A helical minibinder against methylenetetrahydrofolate reductase

The surface this binder covers is a patchwork of short helices and loops, with exposed aromatic rings, prolines and glycines next to a stretch rich in leucine and lysine. It belongs to a methylenetetrahydrofolate reductase sequence, possibly a single domain, from unclassified Elusimicrobiota. All structures and binding effects here are model predictions, and experiments might show something different.

The target sequence is MTVMEGQTLCPGVTEVRRITPTLFGVRVTHLLASKLKKLSELHRVNAKSDLFCFEVNPPDKSTEGALKRFKEIVVKAGLGPYFGIGTFPEF

The starting binder, with 91 residues in three helices and their loops, is PPEKGEKPSEKEVREVRKHVEKVKREMLRIARRQLRRKLGSPARVRKYYELYRIKLDMSFEKVIEDYREGEITRSELDEVLRDHRDYISRL

The binder's first helix lies against the target's Phe88 and Phe91. Its second runs from those rings past Thr87 to Pro81 and Tyr82, and its third reaches from the target's Leu31 across Gly84 to Cys10, Pro11 and Phe88. Each mutant is made from the best design so far, the current lead, and compared with it. All mutations are in the binder.

Once D83F is made, the binder is predicted to grip the target more loosely than the starting design does. Asp83, in the third helix, only grazes the target's Pro11, Gly12 and Thr29, whereas phenylalanine presses against them and Leu32. Elsewhere some contacts form, but the first helix loses part of its hold on the target's Phe88 and Ser59 loses its hydrogen bond to the Pro81 backbone. The ring may fit only by shifting the binder.

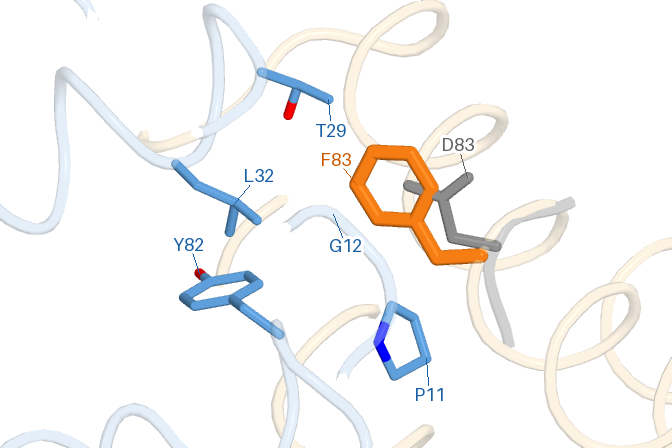
D83F beside the target's Pro11, Gly12, Thr29 and Leu32, with the old side chain gray, the new one orange and target residues blue. Throughout, dashed lines are the polar contacts of just the one model drawn; the text goes by what most predictions agree on, which may be fewer bonds.

Together, Y48F and I72Y make the binder stick far less tightly in the prediction. In the current lead, Tyr48 of the second helix rests on the target's Pro89 and Phe91, and Ile72, in the following loop, on Leu31. One mutation removes a hydroxyl and the other adds a large ring. The mutant cannot be placed reliably, and either could be responsible.

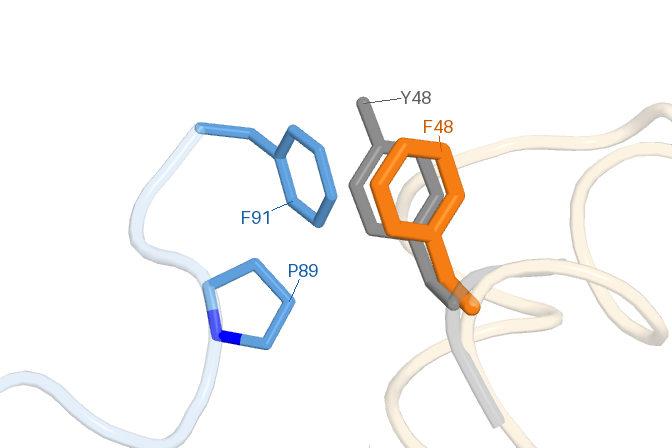
Y48F near the target's Pro89 and Phe91, with the mutant laid onto the earlier pose.

Versus the current lead, the K55V mutant is predicted to be the weaker binder. Lys55 lies in the second helix against the target's Thr87. Valine is shorter and less comfortable in a helix, so lost reach is a plausible cause, though the mutant's position is too uncertain to check.

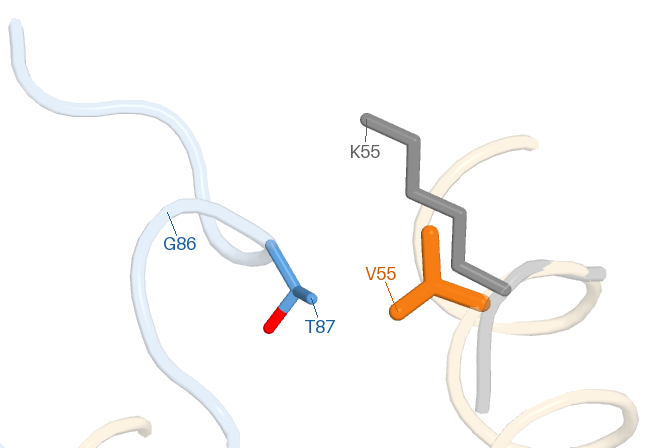
K55V near the target's Gly86 and Thr87, with the mutant laid onto the earlier pose.

Given H84T, the mutant is expected to fall far short of the current lead in binding. From the third helix, His84 hydrogen-bonds to the backbone of the target's Tyr82 and Gly84 and lies against Phe83 and Gly84. Threonine keeps a polar group but probably cannot reach that far, and no dependable binding arrangement emerges.

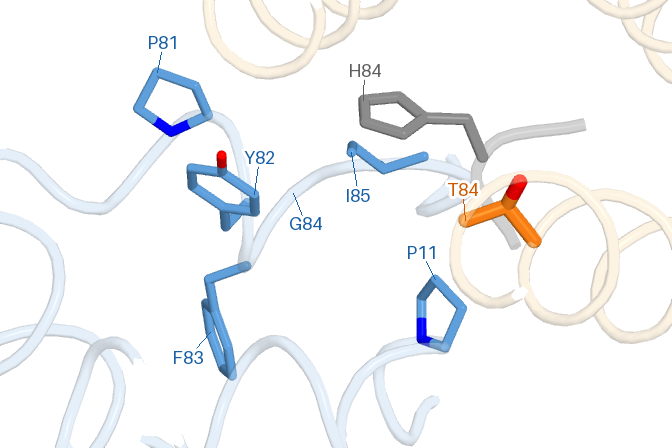
H84T beside the target's Tyr82, Phe83 and Gly84.

With V63L and R90L in place, the modelled grip is about as tight as the current lead's. In the second helix, Leu63 extends valine's contact with the target's Tyr82 to Pro81, while at the end of the third, Leu90 brushes Thr8 where arginine had no steady partner. Nearby, the binder's Lys62 trades Tyr82 for Pro81. Gains and losses seem to cancel, and neither mutation is kept.

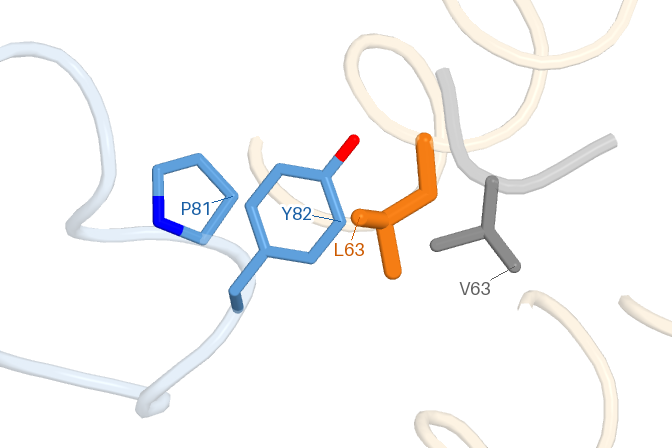
V63L beside the target's Pro81 and Tyr82.

The I72T mutation is predicted to make the binder stick much more tightly. Ile72 offers only a nonpolar contact with the target's Leu31. Threonine instead lies against the target's Lys35 and hydrogen-bonds to it and to Tyr82, so a small hydroxyl-bearing side chain seems to suit this polar spot. The second helix also adjusts: Lys55 bonds to the target's Gly86 backbone and Leu56 meets Thr87, although some first-helix packing on Phe88 goes. This mutant becomes the current lead.

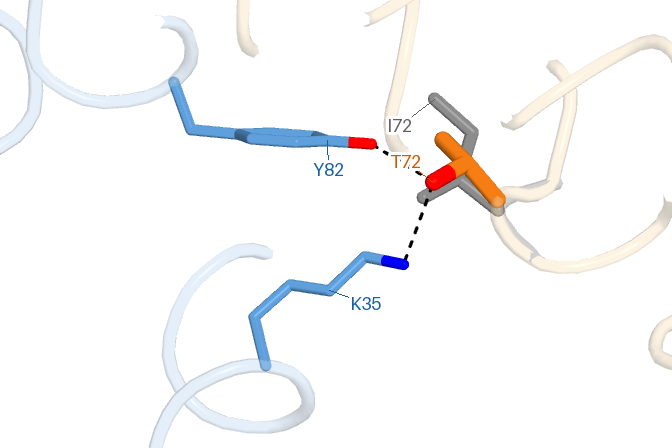
I72T beside the target's Lys35 and Tyr82, with the old binder laid onto the new pose.

Against this lead, the D83Y mutant is predicted to be much the weaker binder. Asp83 now sits snugly on the target's Pro11, Gly12 and Thr29 and hydrogen-bonds to Thr29. Tyrosine reaches Leu32 but gives up Thr29, and the binder's Glu79 loses that residue too. As with phenylalanine, the ring is probably too bulky for the space.

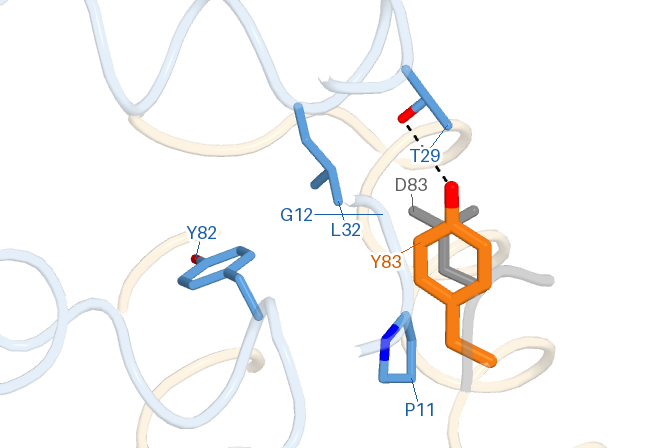
D83Y beside the target's Pro11, Gly12, Thr29 and Leu32.

Given D66R and T72V, binding is expected to fall well below the current lead's. Asp66, in the second helix, and Thr72 both hydrogen-bond to the target's Tyr82, and Thr72 also to Lys35. Valine has threonine's shape without its hydroxyl, and arginine brings positive charge near that lysine. Either could hurt, and with no trustworthy placement of the mutant the two cannot be separated.

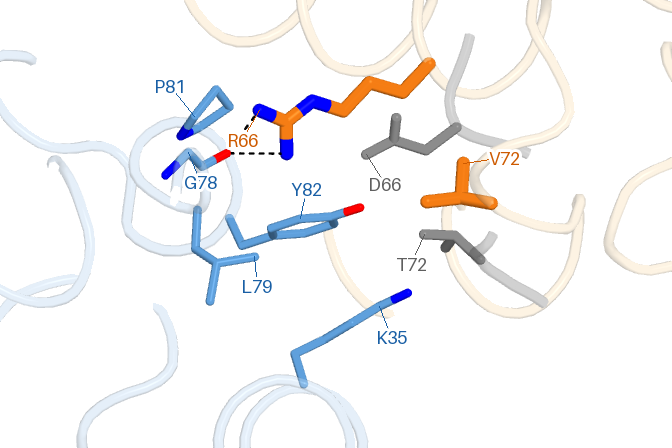
D66R and T72V near the target's Lys35, Pro81 and Tyr82.

Once Q34N is made, the predicted grip is far looser than the current lead's. Gln34, in the first helix, just skims the target's Phe88, and the shorter asparagine has no steady partner. Farther off, Lys55 loses its bond to the target's Gly86 and His84 loses packing on Tyr82 and Gly84. So faint a local contact hardly explains the drop, but asparagine's poorer fit to a helix may contribute.

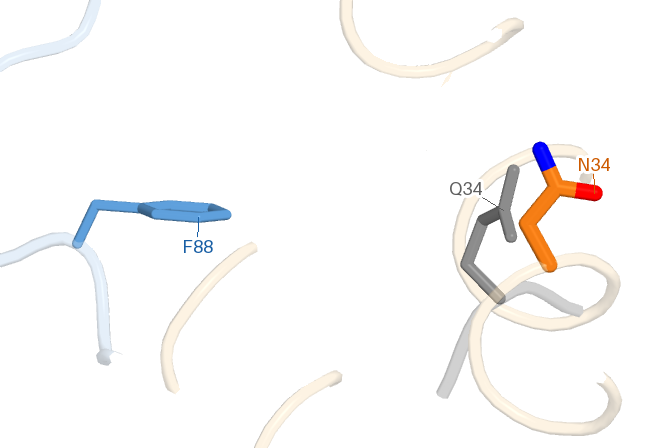
Q34N near the target's Phe88.

The pair Y48M and I88K makes the binder stick much less tightly in the model. Methionine only brushes the target's Pro89 and leaves Phe91, both of which Tyr48 covered, and the binder's Leu39 also comes off Phe91. Lys88, in the third helix, still meets the target's Phe88, but puts a charge where isoleucine was purely nonpolar. Both mutations plausibly spoil the packing around these rings.

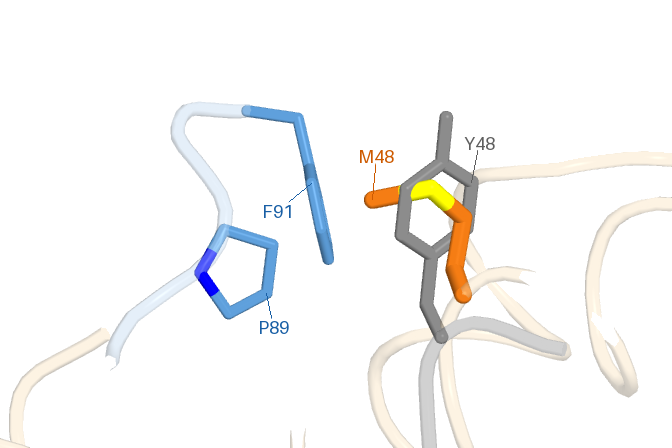
Y48M beside the target's Pro89 and Phe91.

Versus the current lead, the H84V mutant is predicted to bind far more weakly. In this lead, His84 touches the target's Pro11, Tyr82 and Gly84 and hydrogen-bonds to the Pro81 backbone. Valine, like threonine, leaves the binder's position unresolved. Since a polar and a nonpolar short side chain both fare badly, histidine's reach and flat ring probably matter.

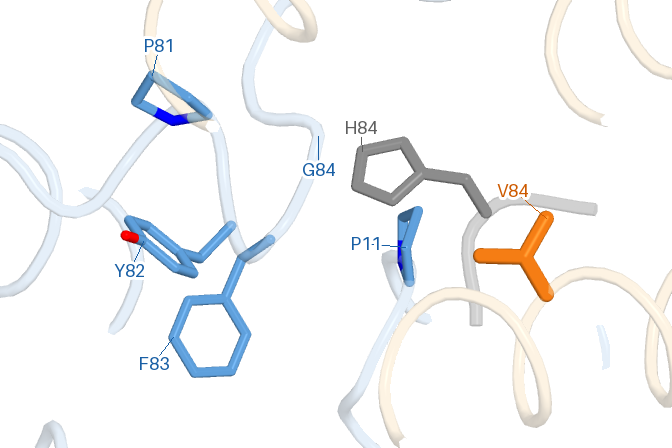
H84V near the target's Pro11, Pro81, Tyr82 and Gly84, with the mutant laid onto the earlier pose.

Given D83N, the mutant is expected to surpass the current lead in binding. Asparagine keeps aspartate's packing on the target's Pro11, Gly12 and Thr29 and its hydrogen bond to Thr29. The contacts show no gain, so the likely benefit is chemical: a neutral amide of the same size costs less to bury than a carboxylate with no positive partner. Asn83 joins Thr72 in the current lead.

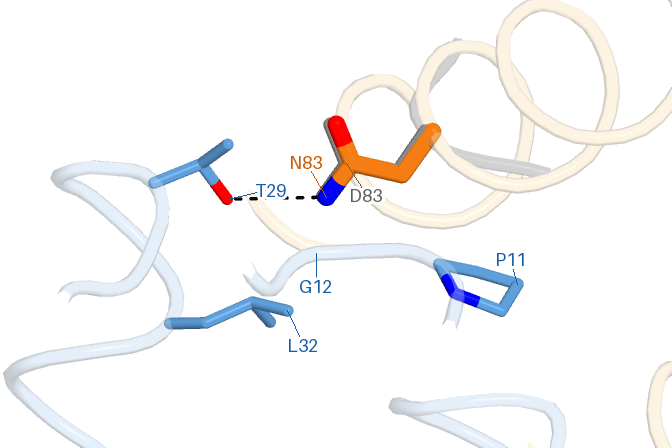
D83N beside the target's Pro11, Gly12, Thr29 and Leu32.

With K18R made, the binder is predicted to grip about as tightly as the current lead. Neither lysine nor arginine at this first-helix position makes steady contact with the target, and the charge is unchanged. The lead stays as it is.

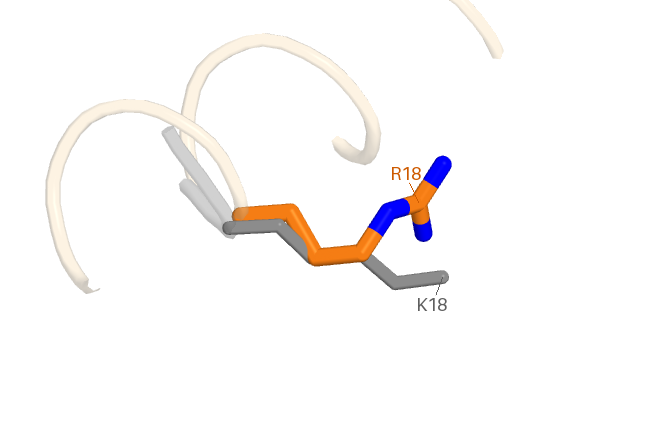
K18R, with no target residue close enough to be drawn.

The R90M mutation makes the binder stick less tightly in the prediction. Arg90 only grazes the target's Gln7, and methionine finds no lasting contact. That small difference does not really explain the result, especially as leucine was tolerated here alongside V63L.

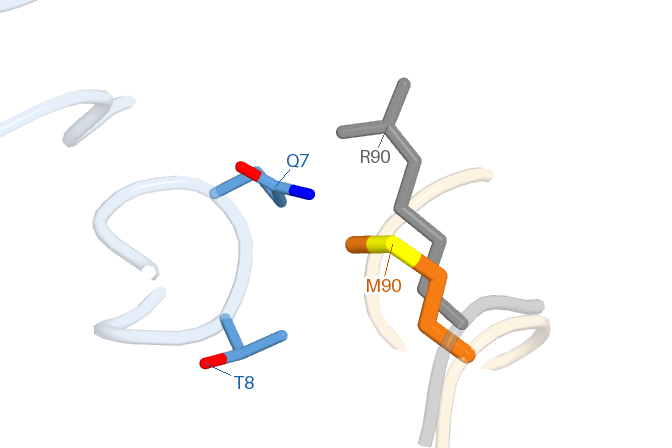
R90M near the target's Gln7 and Thr8.

Versus the current lead, the mutant with K18R and E76I is predicted to be the stronger binder. Arg18 still touches nothing on the target and was neutral alone, which points to E76I. Glu76, in the third helix, hydrogen-bonds to the target's Ser34 and forms a salt bridge with Lys35. Isoleucine instead nestles among Leu31, Lys35 and Tyr82, and this packing apparently outweighs an exposed ion pair.

The binder's N-terminus also settles onto the target, Pro1 on His30 and Leu31 and Glu3 on Ser34. Meanwhile Thr72 and Lys55 lose their hydrogen bonds, so those are not indispensable in this setting. Both mutations pass into the current lead.

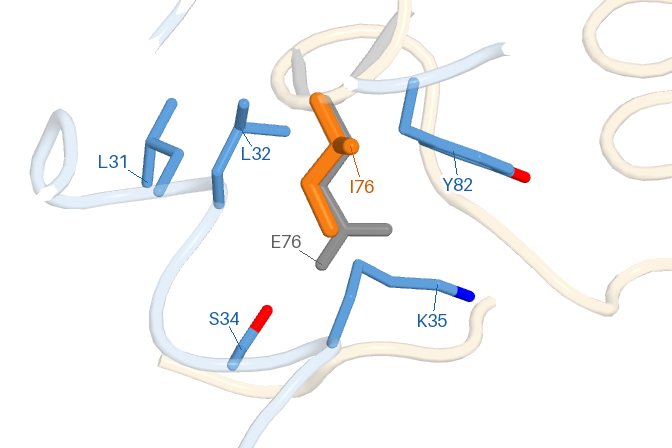
E76I beside the target's Leu31, Ser34, Lys35 and Tyr82.

Given N83E, the mutant is expected to fall far short of the current lead in binding. Asn83 fits against the target's Pro11 and Gly12 while bonding to Thr29. Glutamate restores the negative charge and adds length, both likely unwelcome in so close a space, although the model offers no reliable complex to inspect.

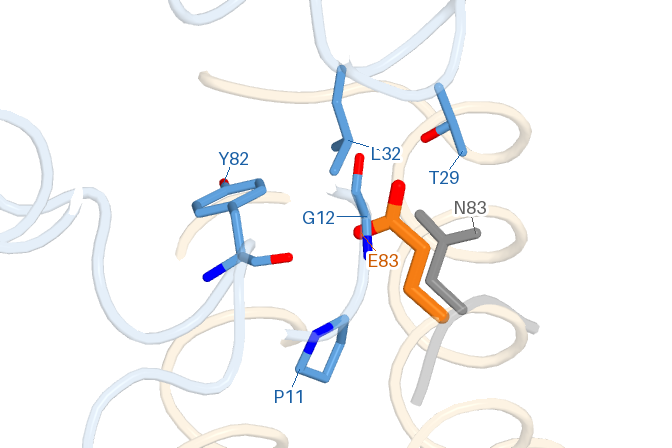
N83E near the target's Pro11, Gly12 and Thr29, with the mutant laid onto the earlier pose.

Once L56E is made, the predicted grip is much looser than the current lead's. Leu56 rests on the target's Thr87 from the second helix. Glutamate probably buries an unpaired charge there and may disturb the binder's own helix packing. Where this mutant would sit is unclear.

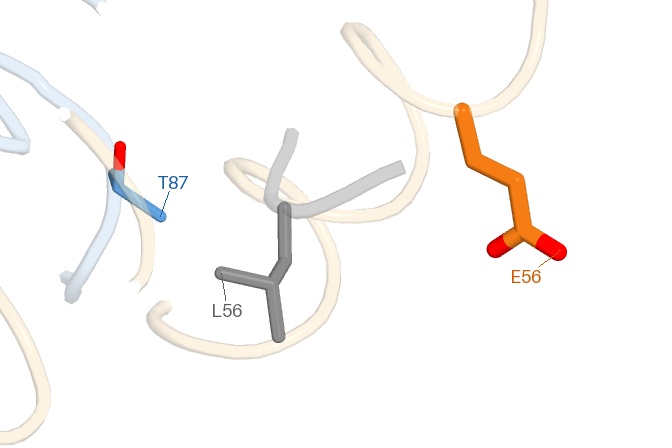
L56E near the target's Thr87, with the mutant laid onto the earlier pose.

The Y52V mutation leaves the binder sticking about as before in the model. Tyr52, in the second helix, covers the target's Thr87 and Phe88, and valine retains only Phe88. The binder's His84 and Tyr87 move onto that ring as Leu35 and Leu91 leave it, so the neighbours seem able to compensate. The current lead keeps its tyrosine.

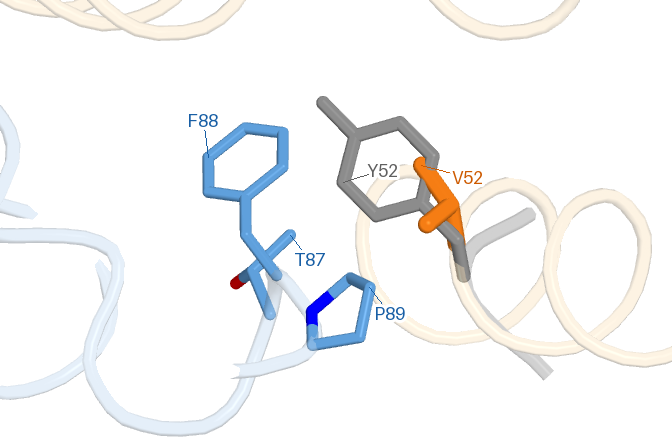
Y52V beside the target's Thr87, Phe88 and Pro89.

Versus the current lead, the mutant with K55I and E71R is predicted to be the weaker binder. Ile55 still touches the target's Thr87, and loop residue 71 keeps its backbone hydrogen bond to Lys35, but the binder's N-terminus lets go of His30, Leu31 and Ser34. Arginine may be unwelcome near the target's lysines, or isoleucine may share valine's drawbacks at position 55. The pair does not tell us which.

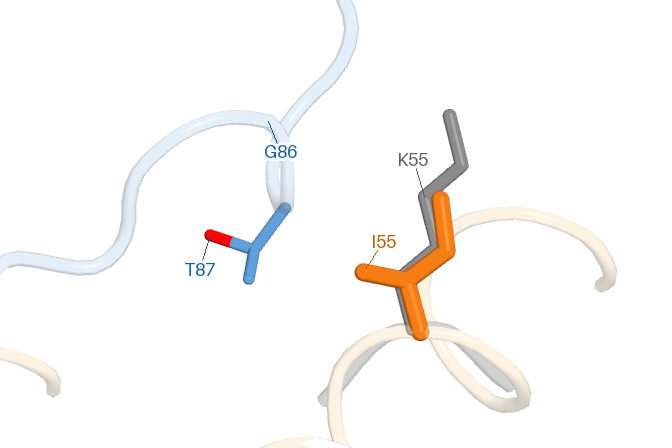
K55I beside the target's Gly86 and Thr87.

The best design overall carries K18R, I72T, E76I and D83N. It is predicted to bind far better than the starting design, and its interface is modelled with confidence.

Its sequence is PPEKGEKPSEKEVREVRRHVEKVKREMLRIARRQLRRKLGSPARVRKYYELYRIKLDMSFEKVIEDYREGETTRSILDEVLRNHRDYISRL

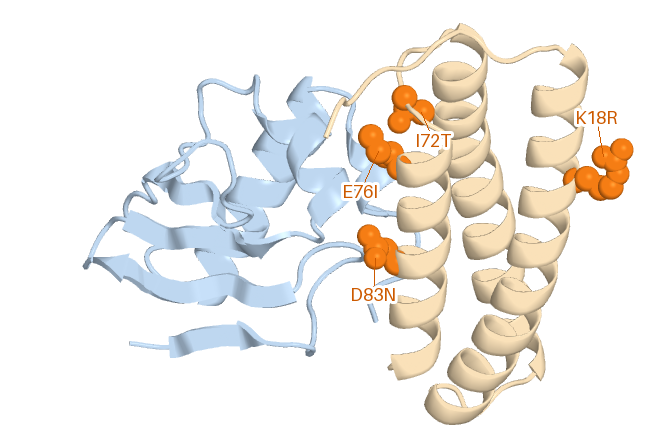
The whole final complex, with the target pale blue, the binder pale orange and the side chains that differ from the start as orange spheres.

Around the target's Leu31, Lys35 and Tyr82, the predictions favor a compact hydrophobic side chain at binder position 76 and a small threonine at 72, with Asp66 still hydrogen-bonding to Tyr82. Against the target's Pro11, Gly12 and Thr29, they favor a short, neutral hydrogen-bonding residue at 83, where asparagine beats aspartate and both aromatic rings and glutamate do badly. Next door they favor keeping histidine at 84 over shorter branched side chains.

Along the target's Thr87, Phe88, Pro89 and Phe91, the preferred design keeps a largely nonpolar cover of Leu35, Leu39, Tyr48, Leu56 and Ile88, though the evidence for 48 and 88 comes only from paired mutations. Long side chains look best retained at 34 and 55, while 52 can shrink to valine and 18 accepts lysine or arginine. Above all, the predictions argue against crowding position 83, shortening 84 or putting a negative charge at 56.